# Editing an antibody against an archaeal ABC transporter domain protein

The target is an oligopeptide/dipeptide ABC transporter C-terminal domain-containing protein from Archaea.

Target sequence: MNMLKCVEAGCDYEETLPGHCGRPMHIEGNALWCHMGPSCKMGNPEKPPTRAIPEHHGKPMEIA

Starting antibody Fv, numbered sequentially along each chain: VH: QVQLVQSGAEVKKPGASVKVSCKAFGYTFTEYFIHWVRQAPGQGLEWVGWIFPKLGISRYAQKFQGRVTMTRDTSISTAYMELSRLRSDDTAVYYCARTEDGFPYSAFAYWGQGTMVTVSS VL: DIQMTQSPSSVSASVGDRVTIACQASQSVYNDVNWYQQRPGKAPQLLIYKASTLQSGVPSRFSGSGSGTDFTLTINSLQPEDFATYYCQQVFFPPRTFGGGTKLEIK

Structure prediction before any mutation:
Amino acid sequence: MNMLKCVEAGCDYEETLPGHCGRPMHIEGNALWCHMGPSCKMGNPEKPPTRAIPEHHGKPMEIA
Amino acid sequence: QVQLVQSGAEVKKPGASVKVSCKAFGYTFTEYFIHWVRQAPGQGLEWVGWIFPKLGISRYAQKFQGRVTMTRDTSISTAYMELSRLRSDDTAVYYCARTEDGFPYSAFAYWGQGTMVTVSS
Amino acid sequence: DIQMTQSPSSVSASVGDRVTIACQASQSVYNDVNWYQQRPGKAPQLLIYKASTLQSGVPSRFSGSGSGTDFTLTINSLQPEDFATYYCQQVFFPPRTFGGGTKLEIK
Repeated sequence: MNMLKCVEAGCDYEETLPGHCGRPMHIEGNALWCHMGPSCKMGNPEKPPTRAIPEHHGKPMEIA
Repeated sequence: QVQLVQSGAEVKKPGASVKVSCKAFGYTFTEYFIHWVRQAPGQGLEWVGWIFPKLGISRYAQKFQGRVTMTRDTSISTAYMELSRLRSDDTAVYYCARTEDGFPYSAFAYWGQGTMVTVSS
Repeated sequence: DIQMTQSPSSVSASVGDRVTIACQASQSVYNDVNWYQQRPGKAPQLLIYKASTLQSGVPSRFSGSGSGTDFTLTINSLQPEDFATYYCQQVFFPPRTFGGGTKLEIK
């Protein structure tokens, strides 16, 4: 199971990677990306279908 | 036709730096990610990082963080990878590769010819 | 990091043979596996992406299958130009990781 975890020392919070188009999104750089890439029909035509990485304790989480 | 042409072989001493270039032809340079992959002699492939030329943003594999810098010059459609504080285990062929589409995790559809970097005392 | 364990490390075969190469991911990568061919002294070339989709220009004797953790590359009716090293690669999570390679040699 692909999980995001809080990066704050001593914090145990985790959550599942957000999904898009039926699968977990790719984490790349400082964003989440739809696995469909250019074929994603629900994306913004001018921008790739991306979302911000969820935060905990004010910081972007990382893969557990 | 898409083509990536890399700079020539380099021989360096430990502690030096090397900068490899990758000139792109046959497509809009700014719209696609360029990945760097290396291969030590007789060994497999190892991902180094990527650069997105439109924005100049890059990401590196953790083992290279702090020693590698990826840049580009959009006016000549060229990407660069610089590796510093070289050591003998950095001896490898360094490849640039372009993704099939504008996404960083897409397959590496086009590859440069490779640049041999030899680090020896 | 997601490990990609490739087997066998080498295989000897004859022209006309069918060869199957396996790749196993240390966790599910869904279908985000690519296969590359590398001839001696040359850069890798993309054969298959998304586990089973042939790249344009790749002969139909190549095929890929699998999802989750277990993937295979199959080459039917080997040709002389197919004697090369083959690598799988996962692109589900960074860093991208390659299998250790399978060298296909003439028997």

All structures and outcomes here are inferred from computer predictions rather than measured.

## 1. Heavy P104Y, heavy Y105N and light V91Y

Does a mutant with heavy P104Y, heavy Y105N and light V91Y gain or lose affinity? It loses predicted affinity, so the starting antibody remains the working design.

Originally, heavy Pro104 rests against target Glu28 and Trp33. Heavy Tyr105 meets target His26 and Trp33 and hydrogen-bonds to the Cys34 backbone, while the backbone of light Val91 bonds to target His26. The mutant cannot be placed reliably, and no single edit can be blamed.

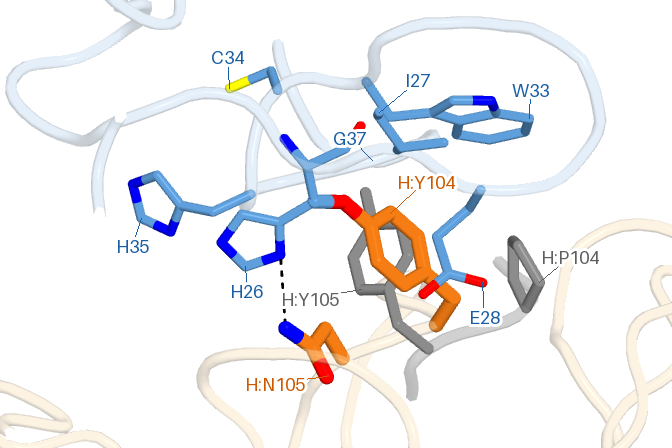
Heavy P104Y and Y105N near target His26, Glu28 and Trp33, with old side chains gray, new ones orange and target residues blue. In every panel, a dashed line is a polar contact in that particular model; some don't hold up in repeat predictions, and the text doesn't count them.

## 2. Light D32Y

Would light D32Y be preferred over the working design? Yes, it is predicted to bind far better, and it is carried forward.

Light Asp32 forms a salt bridge with target Arg23 and a hydrogen bond with His26. Tyrosine trades these for packing against His26, and the antibody shifts. Heavy Phe33 and Phe52 reach target Pro38 as heavy Asp101 leaves it, and heavy Trp50 meets target Trp33 as heavy Phe103 withdraws. The gain may owe as much to this repositioning as to the ring itself.

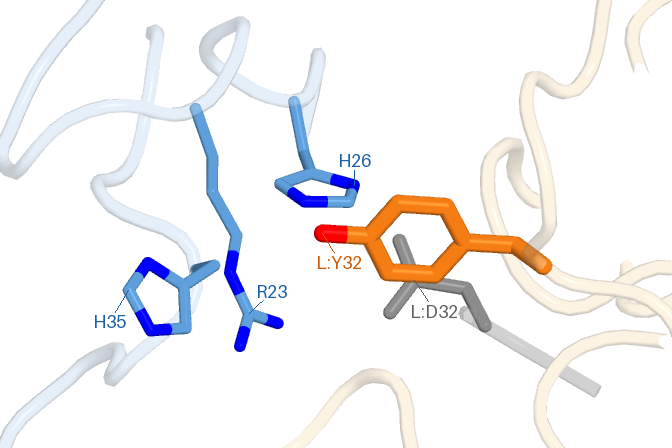
Light D32Y beside target Arg23, His26 and His35.

## 3. Heavy R59I, light Y32D and light F93I

Is binding increased, decreased or unchanged by heavy R59I, light Y32D and light F93I? Predicted binding is decreased.

Heavy residue 59 moves from target Glu28 to Gly29, light Asp32 recovers its polar contacts, and light Ile93 touches target Ile63 as phenylalanine did. The antibody shifts again, giving up the aromatic contacts its heavy chain just gained. Undoing D32Y is a plausible cause, though it is not isolated here.

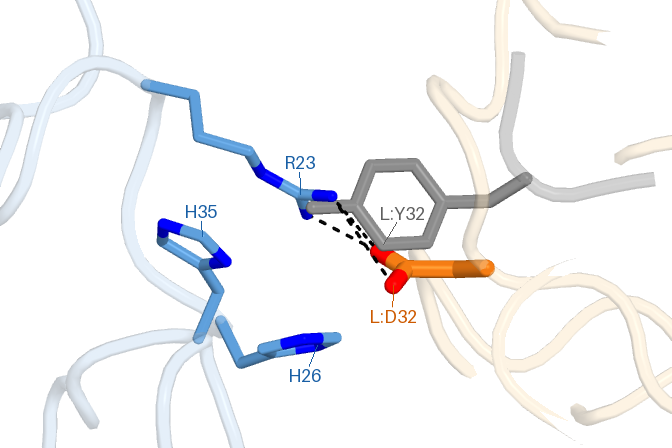
Light Y32D with target Arg23, His26 and His35.

## 4. Heavy Y105F

With heavy Y105F, is binding tightened or loosened? Greatly loosened, according to the prediction.

Heavy Tyr105 lies against target His26, Glu28, Trp33 and His35 and hydrogen-bonds to Glu28. Phenylalanine lacks only the hydroxyl, yet the mutant has no dependable binding mode. That bond seems to matter in this version of the interface.

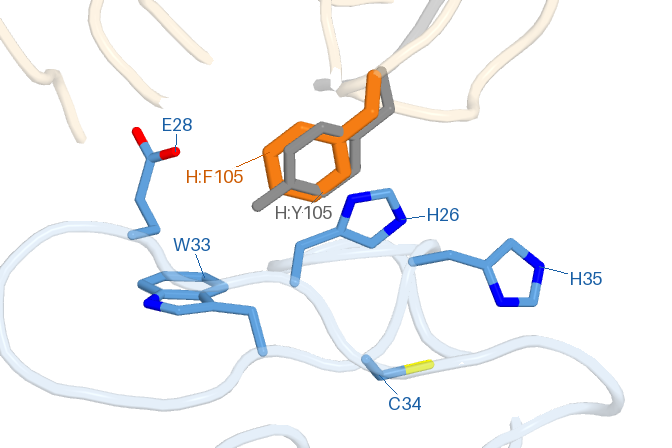
Heavy Y105F among target His26, Glu28, Trp33 and His35.

## 5. Heavy R59I, light Y30W and light P94T

Do heavy R59I, light Y30W and light P94T together raise or lower affinity? They lower computed affinity.

Heavy Ile59 keeps contact with target Glu28, and light Thr94 swaps proline's packing on target Ile27 for a hydrogen bond to Glu28. Light Trp30 still covers target Pro24 but loses tyrosine's packing and backbone hydrogen bond at Asn2. That loss may outweigh the new bond, but the edits are confounded.

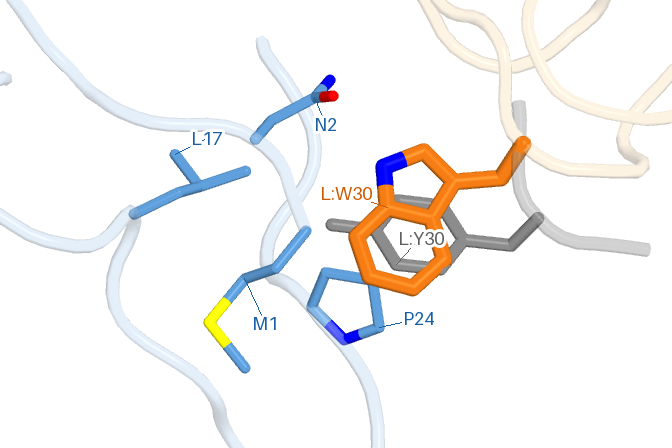
Light Y30W near target Asn2 and Pro24.

## 6. Light F93I

Would light F93I alone be the better choice for engaging the target? No, the working design is predicted to bind far better.

Light Phe93 makes a hydrophobic contact with target Ile63. With isoleucine, the antibody's placement becomes uncertain. Perhaps the smaller, branched side chain fits poorly while the rest of this loop is unchanged.

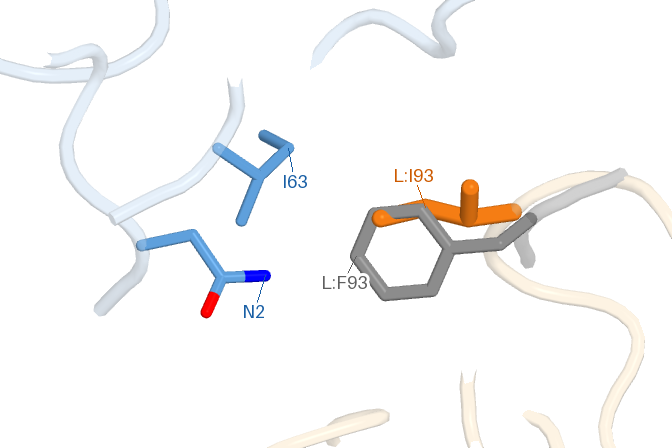
Light F93I overlaid on the earlier pose, near target Asn2 and Ile63.

## 7. Light P94T

Does light P94T increase binding, decrease it or leave it unchanged? It decreases modelled binding.

Light Pro94 sits against target Ile27, whereas threonine only grazes Ile27 and Glu28. Here the loop appears to surrender proline's packing and rigidity for little in return.

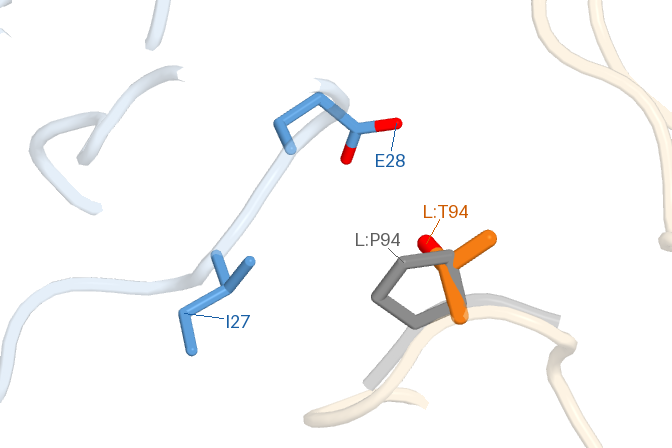
Light P94T beside target Ile27 and Glu28.

## 8. Heavy R59D

Does heavy R59D tighten or loosen the interaction? It is predicted to loosen it sharply.

Heavy Arg59 lies against target Glu28. Aspartate would put a negative charge beside that carboxylate, so repulsion is a likely explanation, although the mutant yields no trustworthy complex to inspect.

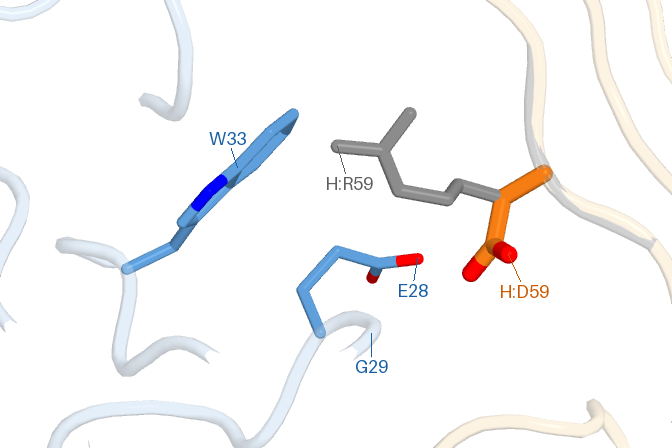
Heavy R59D overlaid on the earlier pose, near target Glu28, Gly29 and Trp33.

## 9. Light F92H

Does the light F92H mutant gain or lose affinity? It loses a great deal of predicted affinity.

Light Phe92 nestles against target Leu17, Pro24 and His26, with its backbone hydrogen-bonded to His26. The histidine mutant finds no convincing position, possibly because its smaller, more polar ring suits this largely hydrophobic patch poorly.

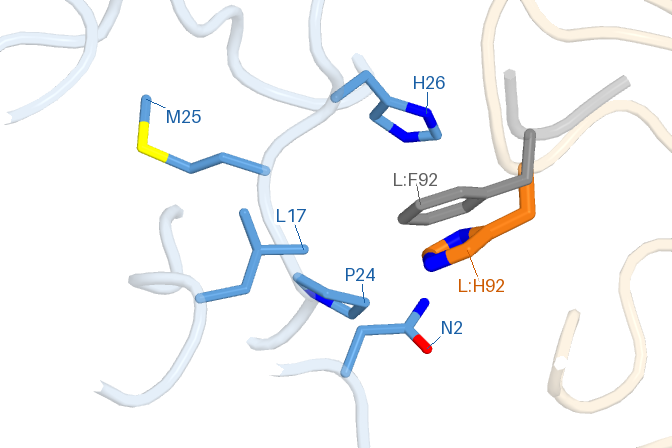
Light F92H overlaid on the earlier pose, near target Leu17, Pro24 and His26.

## 10. Light Y30H

Would light Y30H be favored over the working design? No, the working design is expected to bind much better.

Light Tyr30 spans target Asn2 and Pro24 and hydrogen-bonds to the Asn2 backbone. Histidine may be too short to do both jobs, though the modelled complex is too uncertain to confirm this.

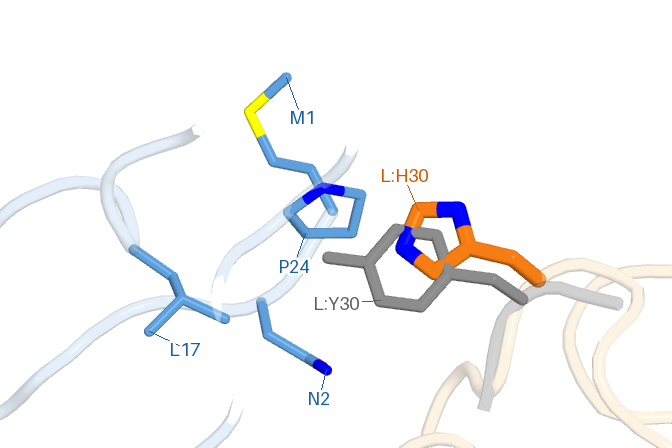
Light Y30H overlaid on the earlier pose, near target Asn2 and Pro24.

## 11. Heavy Y105F, light F93I and light P94T

Is binding increased, decreased or unchanged when heavy Y105F, light F93I and light P94T are combined? Predicted binding is increased, and all three join light D32Y in the working design.

Heavy Phe105 keeps tyrosine's packing but loses the hydrogen bond to target Glu28. Light Thr94 now bonds to Glu28 and pairs backbone to backbone with target Ile27. Light Ile93 leaves target Ile63 for Ile27, where proline used to rest. Light Ser28 and Tyr32 also gain hydrogen bonds to target Asn2 and His26, respectively.

Each edit was harmful alone, so they appear to compensate for one another: threonine may replace the lost hydroxyl while isoleucine replaces proline's packing.

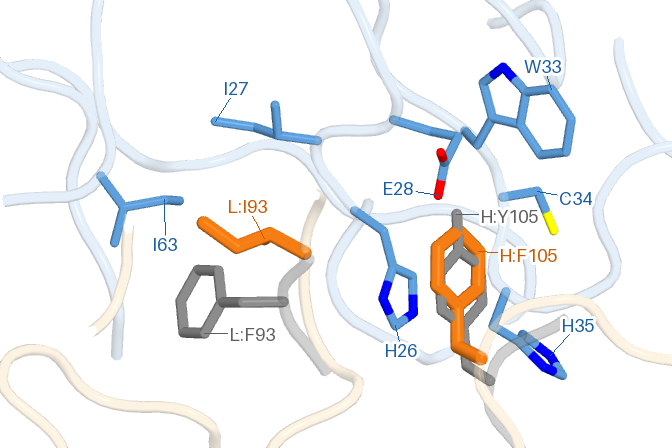
Heavy Y105F and light F93I with target His26, Ile27, Glu28, Trp33 and Ile63.

## 12. Heavy R59Y, light Y30Q and light F92L

With heavy R59Y, light Y30Q and light F92L, is binding tighter or looser? Much looser, by the look of the prediction.

Heavy Tyr59 adds contact with target Trp33 and a hydrogen bond to the Gly29 backbone. However, light Gln30 loses target Pro24 and the bond to the Asn2 backbone. Light Leu92 keeps its backbone bond but no longer presses against target Pro24 or His26. Removing the rings around Pro24 probably costs more than heavy Tyr59 supplies, although their effects cannot be separated.

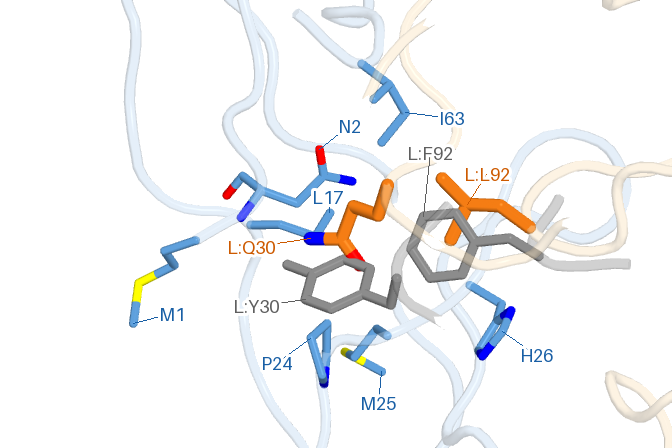
Light F92L and Y30Q near target Asn2, Pro24 and His26.

## 13. Heavy R59I

Does heavy R59I on its own add or cost affinity? It adds predicted affinity and enters the working design.

Like arginine, isoleucine contacts target Glu28, but it also reaches Gly29. Light Thr94 gains further hydrogen bonds to Glu28 and the Gly29 backbone, suggesting that the compact side chain lets this stretch of the target settle closer. The same edit appeared in mutants 3 and 5, where its companions or the earlier background may have hidden its value.

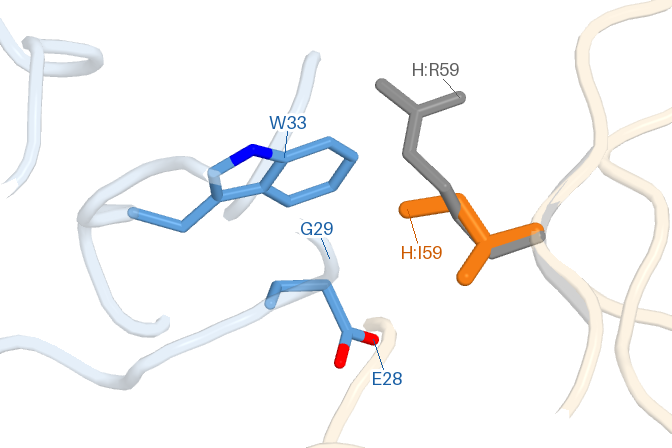
Heavy R59I beside target Glu28, Gly29 and Trp33.

## 14. Heavy F105W

Would heavy F105W be preferred for engaging the target? No, the working design binds far better in the prediction.

Tryptophan retains phenylalanine's partners and adds target Cys34. Elsewhere some contacts form, but heavy Phe33 and Phe52 lose target Pro38, and heavy Trp50 stops packing against target Glu28. The larger ring seems to win its extra contact at its neighbors' expense.

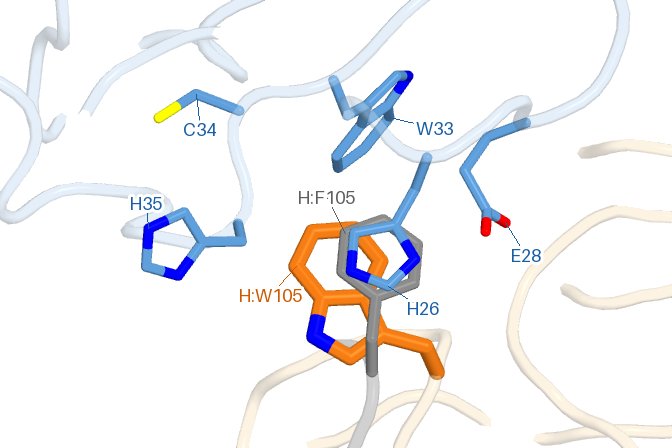
Heavy F105W among target His26, Glu28, Trp33, Cys34 and His35.

## 15. Heavy W50Q

Does binding rise, fall or hold steady with heavy W50Q? Computed binding falls steeply.

Heavy Trp50 lies against target Glu28 and Trp33 and hydrogen-bonds to Glu28. Glutamine can also donate a hydrogen bond, but the mutant has no reliable placement, which suggests that the broad indole surface matters.

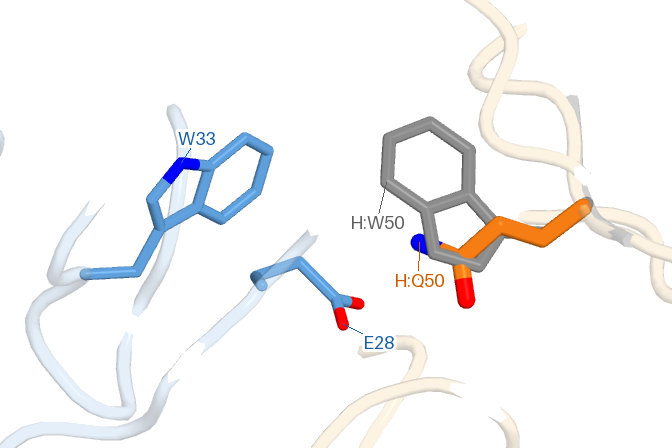
Heavy W50Q overlaid on the earlier pose, near target Glu28 and Trp33.

## 16. Light Y32D

With light Y32D, is binding tightened or loosened? Seemingly neither: predicted binding is about the same, and the working design keeps tyrosine.

Aspartate exchanges tyrosine's packing and hydrogen bond at target His26 for a salt bridge with Arg23. Light Gln27 and Ser28 pick up target Ala64, while some hydrogen bonds to Asn2 disappear. Tyrosine's large early advantage is gone, perhaps because the later edits now hold the interface in place.

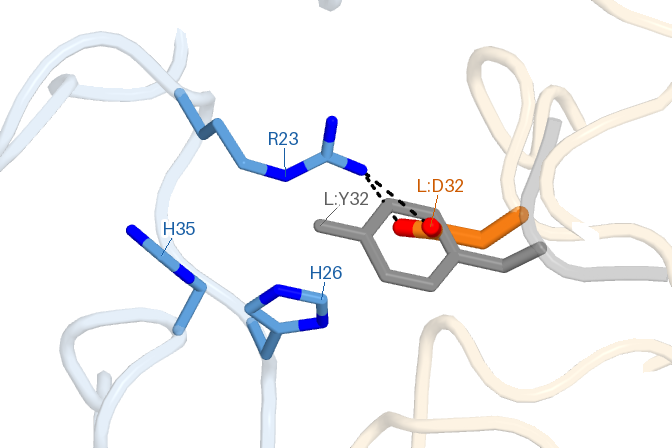
Light Y32D next to target Arg23, His26 and His35.

## What this target wants from a binder

The best design is mutant 13, carrying heavy R59I and Y105F with light D32Y, F93I and P94T. It is predicted to bind far better than the starting antibody, with a confidently modelled interface.

Its sequence: VH: QVQLVQSGAEVKKPGASVKVSCKAFGYTFTEYFIHWVRQAPGQGLEWVGWIFPKLGISIYAQKFQGRVTMTRDTSISTAYMELSRLRSDDTAVYYCARTEDGFPFSAFAYWGQGTMVTVSS VL: DIQMTQSPSSVSASVGDRVTIACQASQSVYNYVNWYQQRPGKAPQLLIYKASTLQSGVPSRFSGSGSGTDFTLTINSLQPEDFATYYCQQVFITPRTFGGGTKLEIK

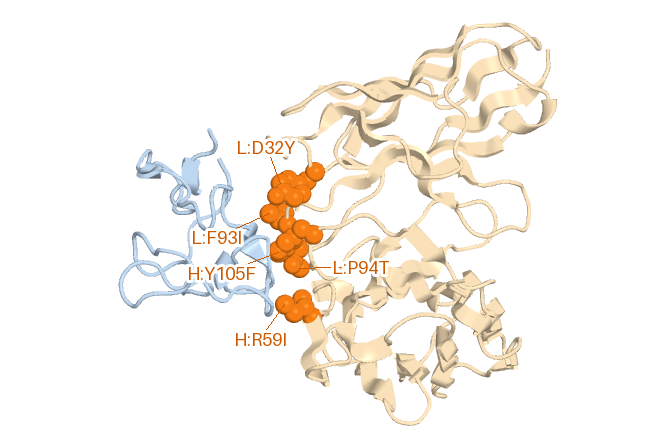
The final complex, with the target pale blue, the antibody pale orange and side chains that differ from the start as orange spheres.

The predictions favor a binder centered on target His26 through Gly29. Glu28 takes hydrogen bonds from heavy Trp50 and light Thr94 and a salt bridge from light Arg96, with a compact, hydrophobic heavy Ile59 alongside. Light Ile93 covers target Ile27, and heavy Phe105 sets a single ring against target His26, Trp33 and His35. Light Ile93, light Thr94 and heavy Phe105 are favored as a set.

On the flanks, the predictions favor aromatics: light Tyr30 and Phe92 around target Pro24, and heavy Phe33 and Phe52 on target Pro38. Light position 32 accepts tyrosine or aspartate once the other edits are present.

They disfavor a negative charge at heavy 59, tryptophan at heavy 105, glutamine at heavy 50, histidine at light 30 or 92, and introducing any member of that cooperating set alone.